# Reading a nanobody interface on a Klebsiella surface protein

The target is an SD repeat-containing cell surface protein from Klebsiella pneumoniae, and the sequence used here may be a single domain of it. The binding site is a face of beta strands, rich in threonine and valine, together with the neighboring loops.

Target sequence: MTDVAGNTSGHSPDFVLTVDTTVAPVSDLQVTDDVAQHTGPLTSGGLTNDATPALSGTAEAESTVTIYDGSTVLGTAVADEDGHWRFTPDPLGEGEHRLSTTVTDVAGNTSGHSPDFVLTVDTTVRRSATCR

The binder is a nanobody, whose variable loops, CDR1, CDR2 and CDR3, sit on a conserved framework.

Starting nanobody: EVQLVESGGGLVQAGGSLRLFCAASGFTSDNYNLAWLRQAPGKRREWVAMIDLRGRINYADSVKDRFTISRDNAKNTVSLQMNSLKPEDTAIYFCAALYASRDPGVLPEYHWGQGTQVTVSS

Co-folded model of the target and the binder:
């Protein structure tokens, strides 16, 4: 008969739980040209003739996303149950805009600002020539 | 100094209606989004409705088509019309202002009222 010795508890490293009440910022902001006939994603630092670009991304479900242009609040969106949010601003002025977001959960915890997405709006016709 | 004072709470029968009011004072800027949140006994706080500074409105799915938020900038008030009330709507209702500073180094901050009790009986 072989007697199987029971395992003694091995040494366990200390398990450290860090309670984190911070909310993750938006990290996947997409800015999309939504002018009819010429929709498509924009690149930060780019030039567009769309004064009402569509913004979208993900955030914690049911959180409020606040959208900024520099120091100006453009408005808010609420992330759906899958964490998706969308926002279309009122017409942006001509020139450079620095778009960023924060996320606020229902407990009132707010993330830091997302990195700036830089966009230059130019709705004027800069080319005078017609192909013919 | 921002102050928010709720009113209009009370006892109402299921299927009934109630209108909540919030008088807001102490801000001279249009940087506030106005919201209603609620907290039932033993439950987490949940958002109910929000109207931002541009007039964009969002509702929680549980109250959509039953509740209507409105804002009167001339009177500095926000209201919540609650129709087709259910016992699960029983809660303390809080008016809230979400201040978004023009300084990008300052995060948005909630200012809360003291709340008004809504009780829906069957």
């Amino acid at each position: 008969m072989t007697d199987v010795a029971g395992n003694t508890s091995g040494h366990s490293p200390d398990f450290v739980l860090t309670v984190d009440t911070t909310v993750a910022p938006v990290s996947d902001l997409q800015v999309t040209d939504d002018v009819a006939q010429h929709t498509g994603p924009l690149t930060s630092g780019g030039l567009t003739n769309d004064a009402t670009p569509a913004l979208s991304g993900t955030a914690e479900a049911e959180s409020t996303v606040t959208i900024y242009d520099g120091s100006t609040v453009l408005g808010t969106a609420v992330a759906d149950e899958d964490g998706h949010w969308r926002f279309t601003p009122d017409p942006l002025g001509e020139g450079e805009h620095r778009l960023s977001t924060t996320v606020t959960d229902v407990a009132g915890n707010t993330s830091g600002h997302s990195p700036d997405f830089v966009l230059t709006v130019d709705t004027t016709v800069r080319r005078s020539a017609t192909c013919r | 100094e921002v102050q928010l004072v709720e009113s209009g709470g009370g006892l109402v029968q299921a299927g009934g209606s109630l209108r909540l009011f919030c008088a807001a004072s102490g801000f001279t800027s249009d940087n506030y989004n106005l919201a209603w949140l609620r907290q039932a006994p033993g439950k987490r706080r949940e958002w109910v409705a929000m109207i931002d500074l541009r007039g964009r409105i969002n509702y929680a799915d549980s109250v959509k088509d039953r509740f209507t938020i409105s804002r009167d900038n001339a009177k500095n008030t926000v209201s919540l019309q609650m129709n087709s009330l259910k016992p699960e709507d029983t809660a303390i209702y809080f008016c809230a202002a979400l201040y978004a500073s023009r300084d990008p180094g300052v995060l948005p901050e909630y200012h809360w009222g003291q709340g008004t009790q809504v009780t829906v009986s069957s």

Residues are numbered sequentially along each chain, without an antibody numbering scheme. At the start, CDR2 lies against target Thr64, Thr76, Val78 and the stretch from Phe87 to Asp90. CDR3 reaches target Ser71, Val73 and several residues from Thr102 to His113.

All structures and binding effects described here are computer predictions, with no experiment behind them. Each mutant is compared with the parent, the best design up to that point.

## 1. N58Q

What does a slightly longer amide do in CDR2? With N58Q, the mutant ranks far higher. Binder Asn58 rests against target Val78, and glutamine keeps that contact while adding a hydrogen bond to the valine's backbone. The extra methylene probably supplies the reach.

Elsewhere, the backbone of binder Trp47 gains a hydrogen bond to target Glu62, and binder Leu107 loses touch with target Gly112. This mutant becomes the parent.

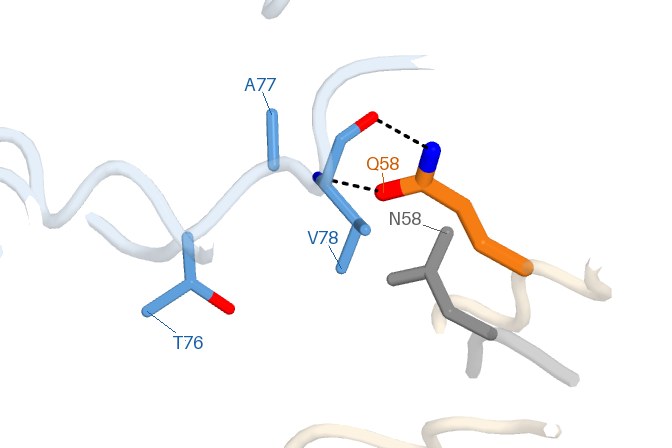
N58Q, with the old side chain in gray, the new one in orange and target Thr76, Ala77 and Val78 in blue. Each close-up shows one of several predicted models, with close polar atoms joined by dashes; some don't hold up in repeat predictions, and the text doesn't count them.

## 2. N33D and L107S

How does N33D in CDR1 fare alongside L107S in CDR3? The pair ranks far lower. In the parent, binder Asn33 hydrogen bonds to target Thr76, and binder Leu107 lies on target Thr110 and Ser111. The mutant has no reliable placement on the target. Aspartate lacks the amide's hydrogen bond donor and serine lacks leucine's nonpolar bulk, so either could be responsible.

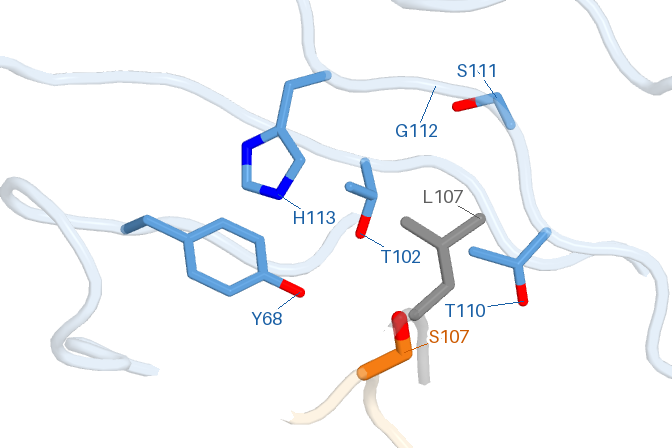
L107S beside target Thr110, Ser111, Gly112 and His113.

## 3. Q58D, R102S and P104Y

What happens when Q58D joins the CDR3 changes R102S and P104Y? This mutant ranks far lower, and its position is uncertain. Aspartate is shorter than binder Gln58 and may forfeit the hydrogen bond to target Val78. Binder Arg102 and Pro104 only graze target Ser71 and His113, respectively, though replacing a proline could also loosen the loop.

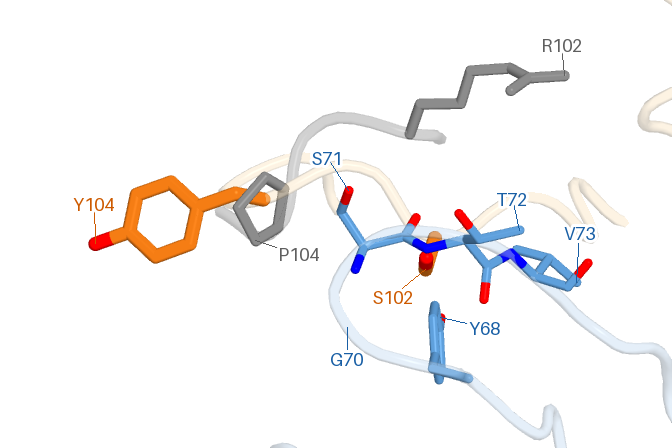
R102S and P104Y laid onto the parent's pose, near target Tyr68, Ser71 and Val73.

## 4. L107G

What if L107G removes a CDR3 side chain altogether? The design ranks lower. Binder Leu107 covers target Thr110 and Ser111, whereas glycine makes no lasting contact. As the only change, it shows that leucine contributes to predicted binding, probably by packing against this target loop, although glycine's flexibility may also matter.

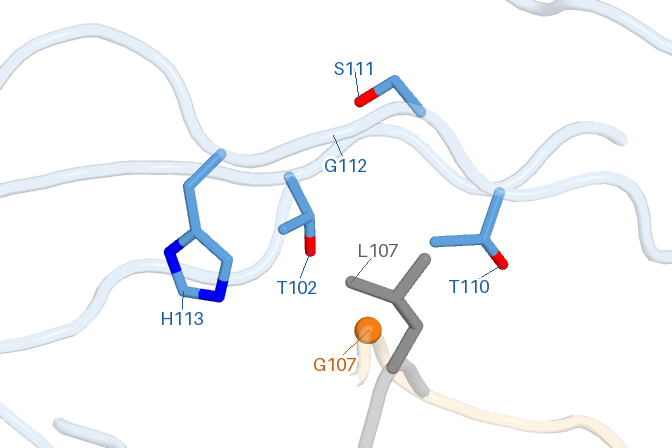
L107G with target Thr102 and the loop from Thr110 to His113.

## 5. N33L, R54H and L98V

How does the binder take one change in each CDR? Together, N33L, R54H and L98V rank far lower, and no dependable complex emerges.

Leucine cannot reproduce the side-chain hydrogen bond from binder Asn33 to target Thr76. Histidine, shorter and mostly neutral, is unlikely to keep the salt bridge from binder Arg54 to target Asp90. Valine has less reach than binder Leu98, which meets target Thr64 and Thr104. Any of these could contribute.

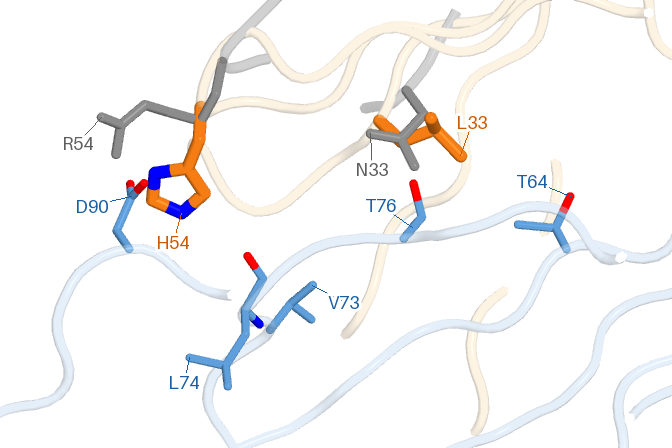
R54H and N33L among target Thr64, Leu74, Thr76 and Asp90.

## 6. S101I and Y110H

Where do two CDR3 changes, S101I and Y110H, leave the design? It ranks far lower than the parent. Binder Ser101 only brushes target Ser71 and Val73, while binder Tyr110 leans on target Thr104. A branched isoleucine might crowd the loop, or the smaller histidine might cover the threonine less well, but the mutant's placement is too doubtful to tell.

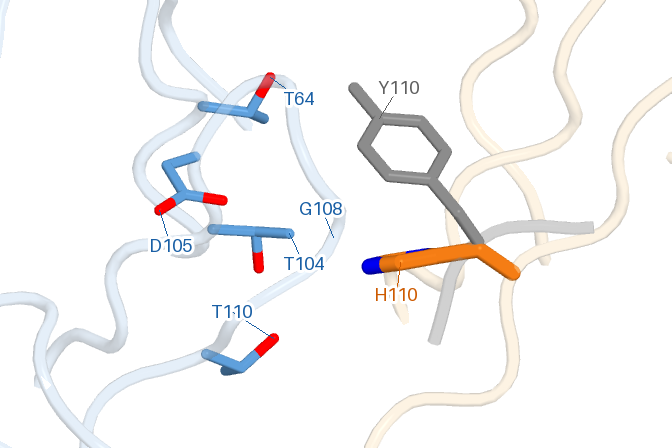
Y110H superimposed on the parent's pose, with target Thr104, Asp105 and Gly108.

## 7. P108K

What comes of exchanging a CDR3 proline for lysine? P108K alone ranks far lower, with no settled binding mode. Binder Pro108 sits against target Thr102 and Thr110, and its backbone hydrogen bonds to the latter. The ring probably both fits this surface and holds the backbone in position, jobs for which a long, flexible, charged side chain is poorly suited.

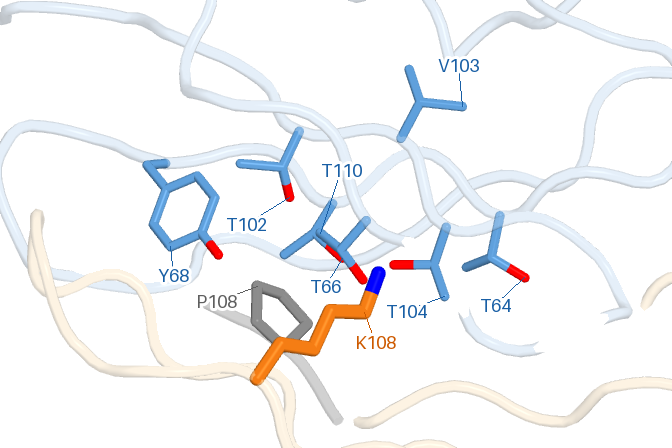
P108K laid onto the parent's pose, near target Tyr68, Thr102 and Thr110.

## 8. R102Q, P108H and Y110H

How do R102Q, P108H and Y110H behave together in CDR3? They rank far lower, leaving the complex poorly defined. Binder Arg102 has only a glancing contact with target Ser71, but binder Pro108 and Tyr110 together cover target Thr102, Thr104 and Thr110. Losing the proline is a plausible cause given P108K, though it is not isolated here.

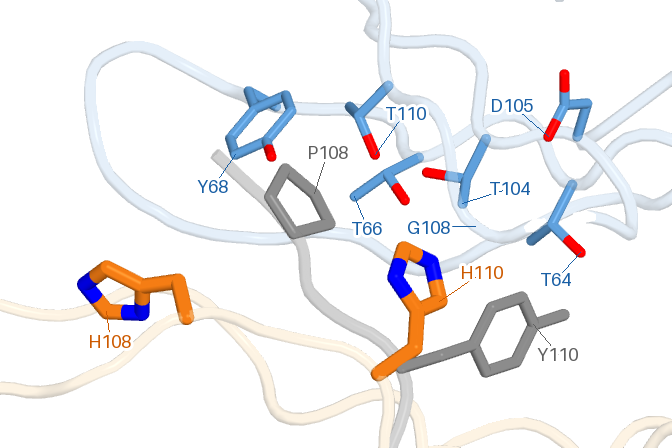
P108H and Y110H placed on the parent's pose, with target Thr104, Gly108 and Thr110.

## 9. M50Y and R102E

What is the effect of M50Y in CDR2 with the CDR3 charge reversal R102E? The mutant ranks lower. Binder Met50 touches target Val78, and tyrosine extends that contact to target Thr64 and Thr76. Where arginine skimmed target Ser71, binder Glu102 presses against Ser71 and Thr72 and hydrogen bonds to the backbone of target Val73.

Binder Trp47 also gains packing with target Glu62, and binder Tyr110 a hydrogen bond to target Thr64. These added contacts do not explain the drop.

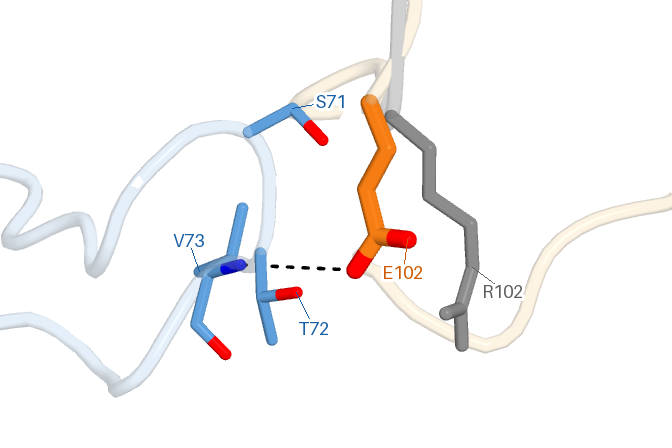
R102E next to target Ser71, Thr72 and Val73.

## 10. N33Q and S101H

What do N33Q in CDR1 and S101H in CDR3 do together? This pair ranks higher. Binder Gln33 keeps asparagine's hydrogen bond to target Thr76 and now packs against it too. Binder His101 has no steady partner, whereas serine lightly touched target Ser71 and Val73.

Meanwhile, binder Pro104 settles on target Ser71, and binder Leu37 leaves target Val106. The benefit could come from the added packing or from a shift in CDR3 shape. Both changes pass into the new parent.

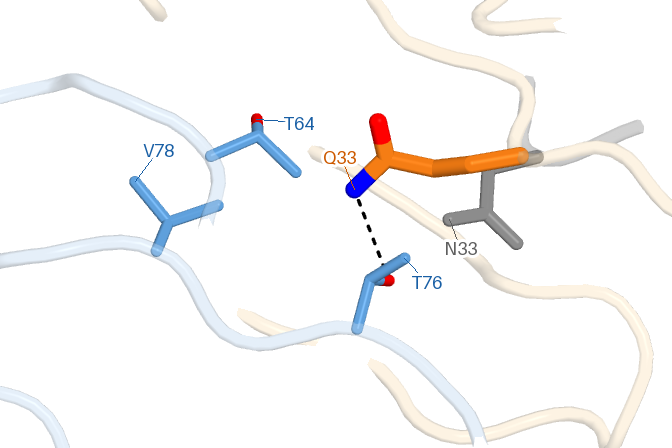
N33Q with target Thr64, Thr76 and Val78.

## 11. Q33A and P108E

How does this parent respond to Q33A and P108E? The result ranks far lower and cannot be placed reliably. Alanine removes the amide through which binder Gln33 bonds to target Thr76. Glutamate puts a charge where binder Pro108 meets the uncharged target Thr102 and Thr110. The outcome fits the other proline replacements, though both changes may count.

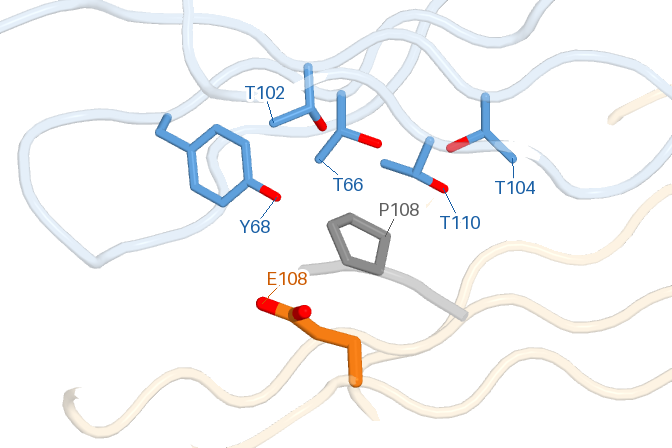
P108E overlaid on the parent's pose, beside target Tyr68, Thr102 and Thr110.

## 12. D52Q, L98Q and R102L

What follows from D52Q in CDR2 plus L98Q and R102L in CDR3? The trio ranks far lower, with no clear docking position. Binder Asp52 is only in faint contact with target Gly75 and Thr76, as is binder Arg102 with target Ser71. Binder Leu98 packs against target Thr64 and Thr104, making a polar amide there a reasonable but unproven suspect.

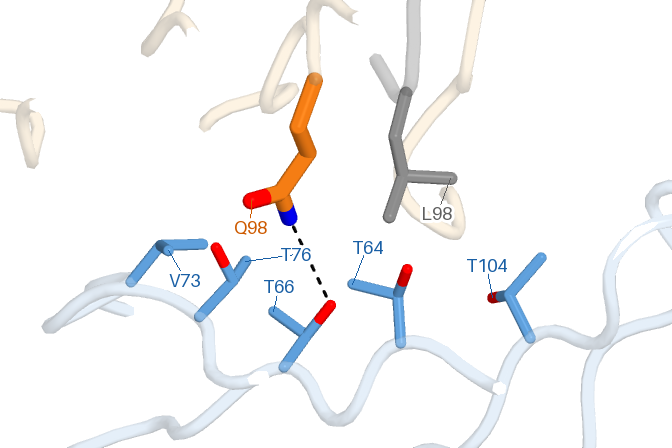
L98Q among target Thr64, Thr66 and Thr104.

## 13. L98V, P108T and Y110R

Where does a CDR3 carrying L98V, P108T and Y110R land? It ranks far lower. In the parent, binder Leu98 meets target Thr64 and Thr104, binder Pro108 meets target Thr102 and Thr110, and binder Tyr110 meets target Thr104 and Gly108. Changing all three probably disrupts the cover over this threonine patch, although the mutant offers no trustworthy structure to inspect.

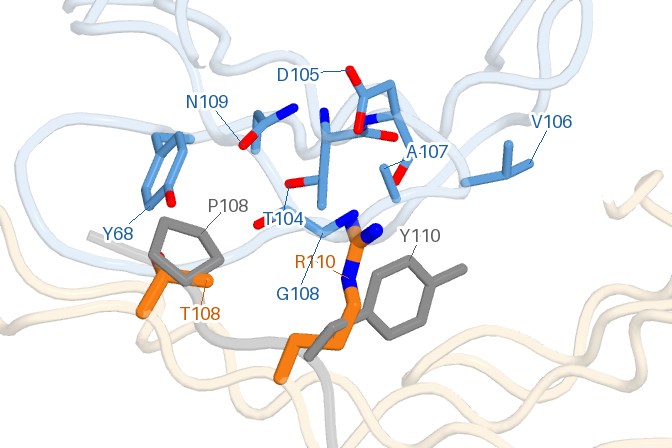
Y110R and P108T laid onto the parent's pose, with target Tyr68 and Thr104 through Asn109.

## 14. Q33N, A100F and Y110L

What if Q33N restores the CDR1 asparagine while A100F and Y110L alter CDR3? The mutant ranks higher. Binder Ala100 scarcely reaches target Val73, but phenylalanine spreads across target Thr66, Val73 and Thr76. Binder Leu110 keeps tyrosine's contacts with target Thr104 and Gly108 and adds Val106. Binder Asn33 retains the hydrogen bond to target Thr76 without glutamine's packing.

Binder Leu53 and Leu107 also pick up target Val73 and Gly112, respectively. Binder Asp61 no longer sits near the like charge of target Glu81, and binder Pro108 loses target Thr102. Better nonpolar coverage of the valines and threonine methyl groups is a likely explanation, but no single change can claim it. All three are carried forward.

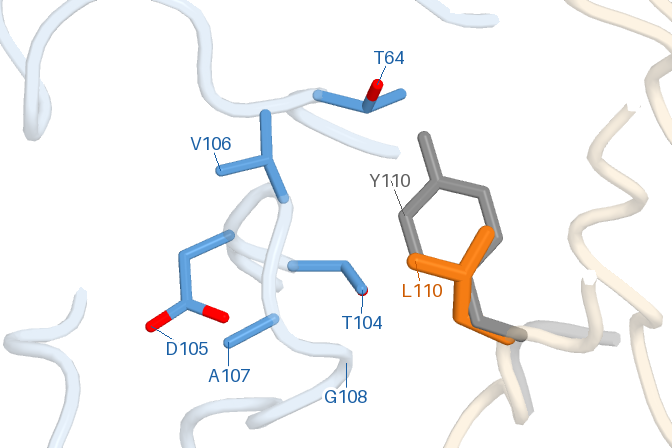
Y110L beside target Thr104, Val106 and Gly108.

## 15. L98D

What does a negative charge do at position 98 of CDR3? L98D ranks far lower, and the binder's placement becomes unreliable. Binder Leu98 lies against target Thr64 and Thr104. Aspartate has a similar branched shape, but burying its carboxylate means shedding water with no positive partner on either threonine. That suggests the position needs nonpolar character.

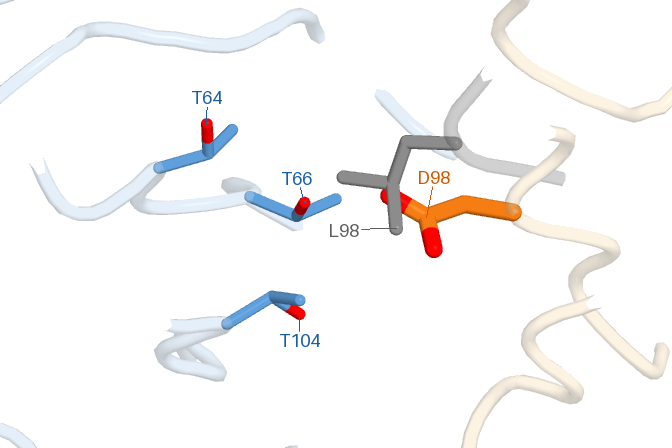
L98D with target Thr64, Thr66 and Thr104.

## 16. L53H

How does histidine compare with leucine at position 53 of CDR2? L53H ranks about level with the parent, which stays in place. Binder Leu53 touches target Val73, while histidine finds no consistent contact.

Binder Met50 shifts from target Val78 to Thr64, and binder Pro108 gains target Tyr68. Binder Asp52 loses its hydrogen bond to the backbone of target Thr76, and binder Arg56 its packing with target Phe87. The interface appears to absorb this rearrangement.

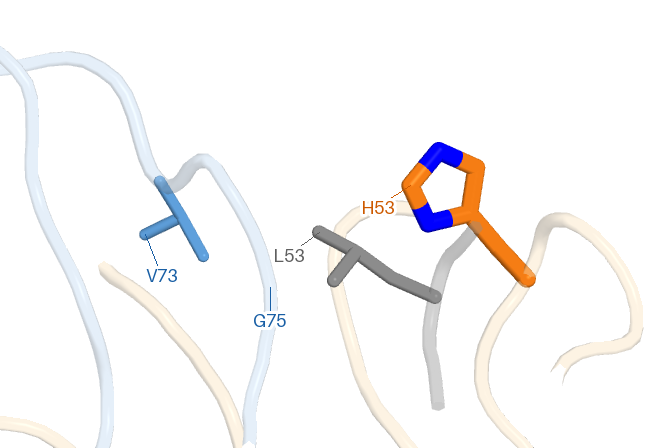
L53H near target Val73 and Gly75.

## 17. R54N and L107E

What results from R54N in CDR2 and L107E in CDR3? The combination ranks lower. In this parent, binder Arg54 hydrogen bonds to the backbones of target Val73 and Leu74, and asparagine keeps only the Leu74 bond. Binder Leu107 spans target Thr110, Ser111 and Gly112, while glutamate holds only Thr110.

Binder Arg56 also loses its bond to target Leu74, and binder Trp112 its contact with target Ala107, though binder Leu37 regains target Val106. Thinner contact at both changed positions may explain the decline.

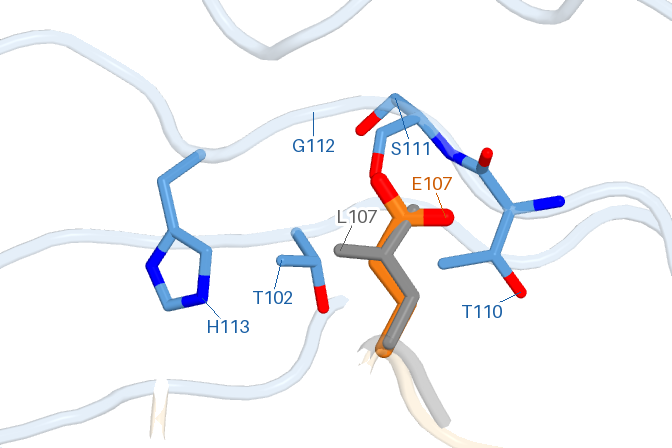
L107E against target Thr110, Ser111 and Gly112.

## 18. L53R, L107I and L110Q

What happens when L53R, L107I and L110Q replace three leucines? The mutant ranks far lower, with no convincing arrangement on the target. In the parent, binder Leu53 meets target Val73, binder Leu107 lies along target Thr110 to Gly112, and binder Leu110 covers target Thr104, Val106 and Gly108. Arginine adds charge, isoleucine moves a branch point and glutamine adds polarity, and their effects cannot be separated.

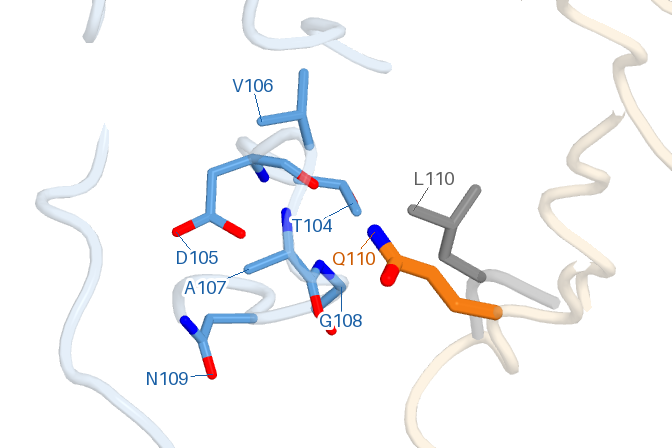
L110Q set onto the parent's pose, with target Thr104, Val106 and Gly108.

## What this target wants from a binder

The best design is mutant 14, which ranks far higher than the start and has a confidently predicted interface. It carries N58Q, A100F, S101H and Y110L, with position 33 back at asparagine.

Final nanobody: EVQLVESGGGLVQAGGSLRLFCAASGFTSDNYNLAWLRQAPGKRREWVAMIDLRGRIQYADSVKDRFTISRDNAKNTVSLQMNSLKPEDTAIYFCAALYFHRDPGVLPELHWGQGTQVTVSS

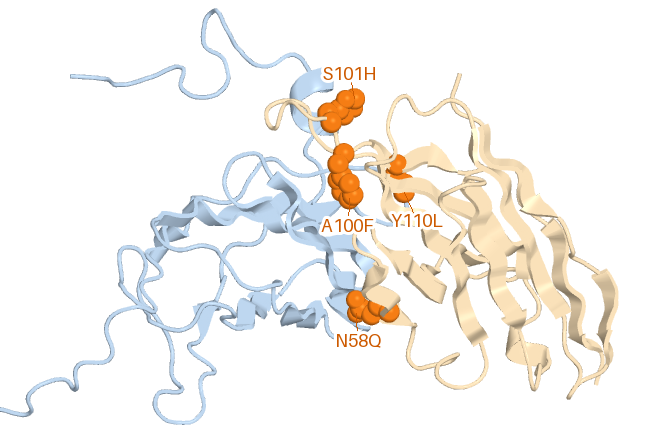
The whole final complex, with the target in pale blue, the binder in pale orange and side chains that differ from the start as orange spheres.

Along the target's strands, the predictions favor polar side chains that can reach its backbone. Binder Gln58, bonded to target Val78, has the clearest support. Binder Asp52, Arg54 and Arg56 add further backbone bonds, and Arg56 forms a salt bridge with target Asp90. At binder position 33, either asparagine or glutamine can bond to target Thr76.

Over the threonine and valine surface and its adjoining loops, the predictions favor nonpolar CDR3 side chains. Single changes support binder Leu98, Leu107 and Pro108, while Phe100 and Leu110 are supported only as part of a combination. Binder position 53 is more forgiving, at least toward histidine.

The predictions argue against aspartate at binder position 98, replacing Pro108 and stripping the side chain from Leu107. They also caution against choosing changes for added contacts alone, since M50Y with R102E touches more of the target and still ranks lower.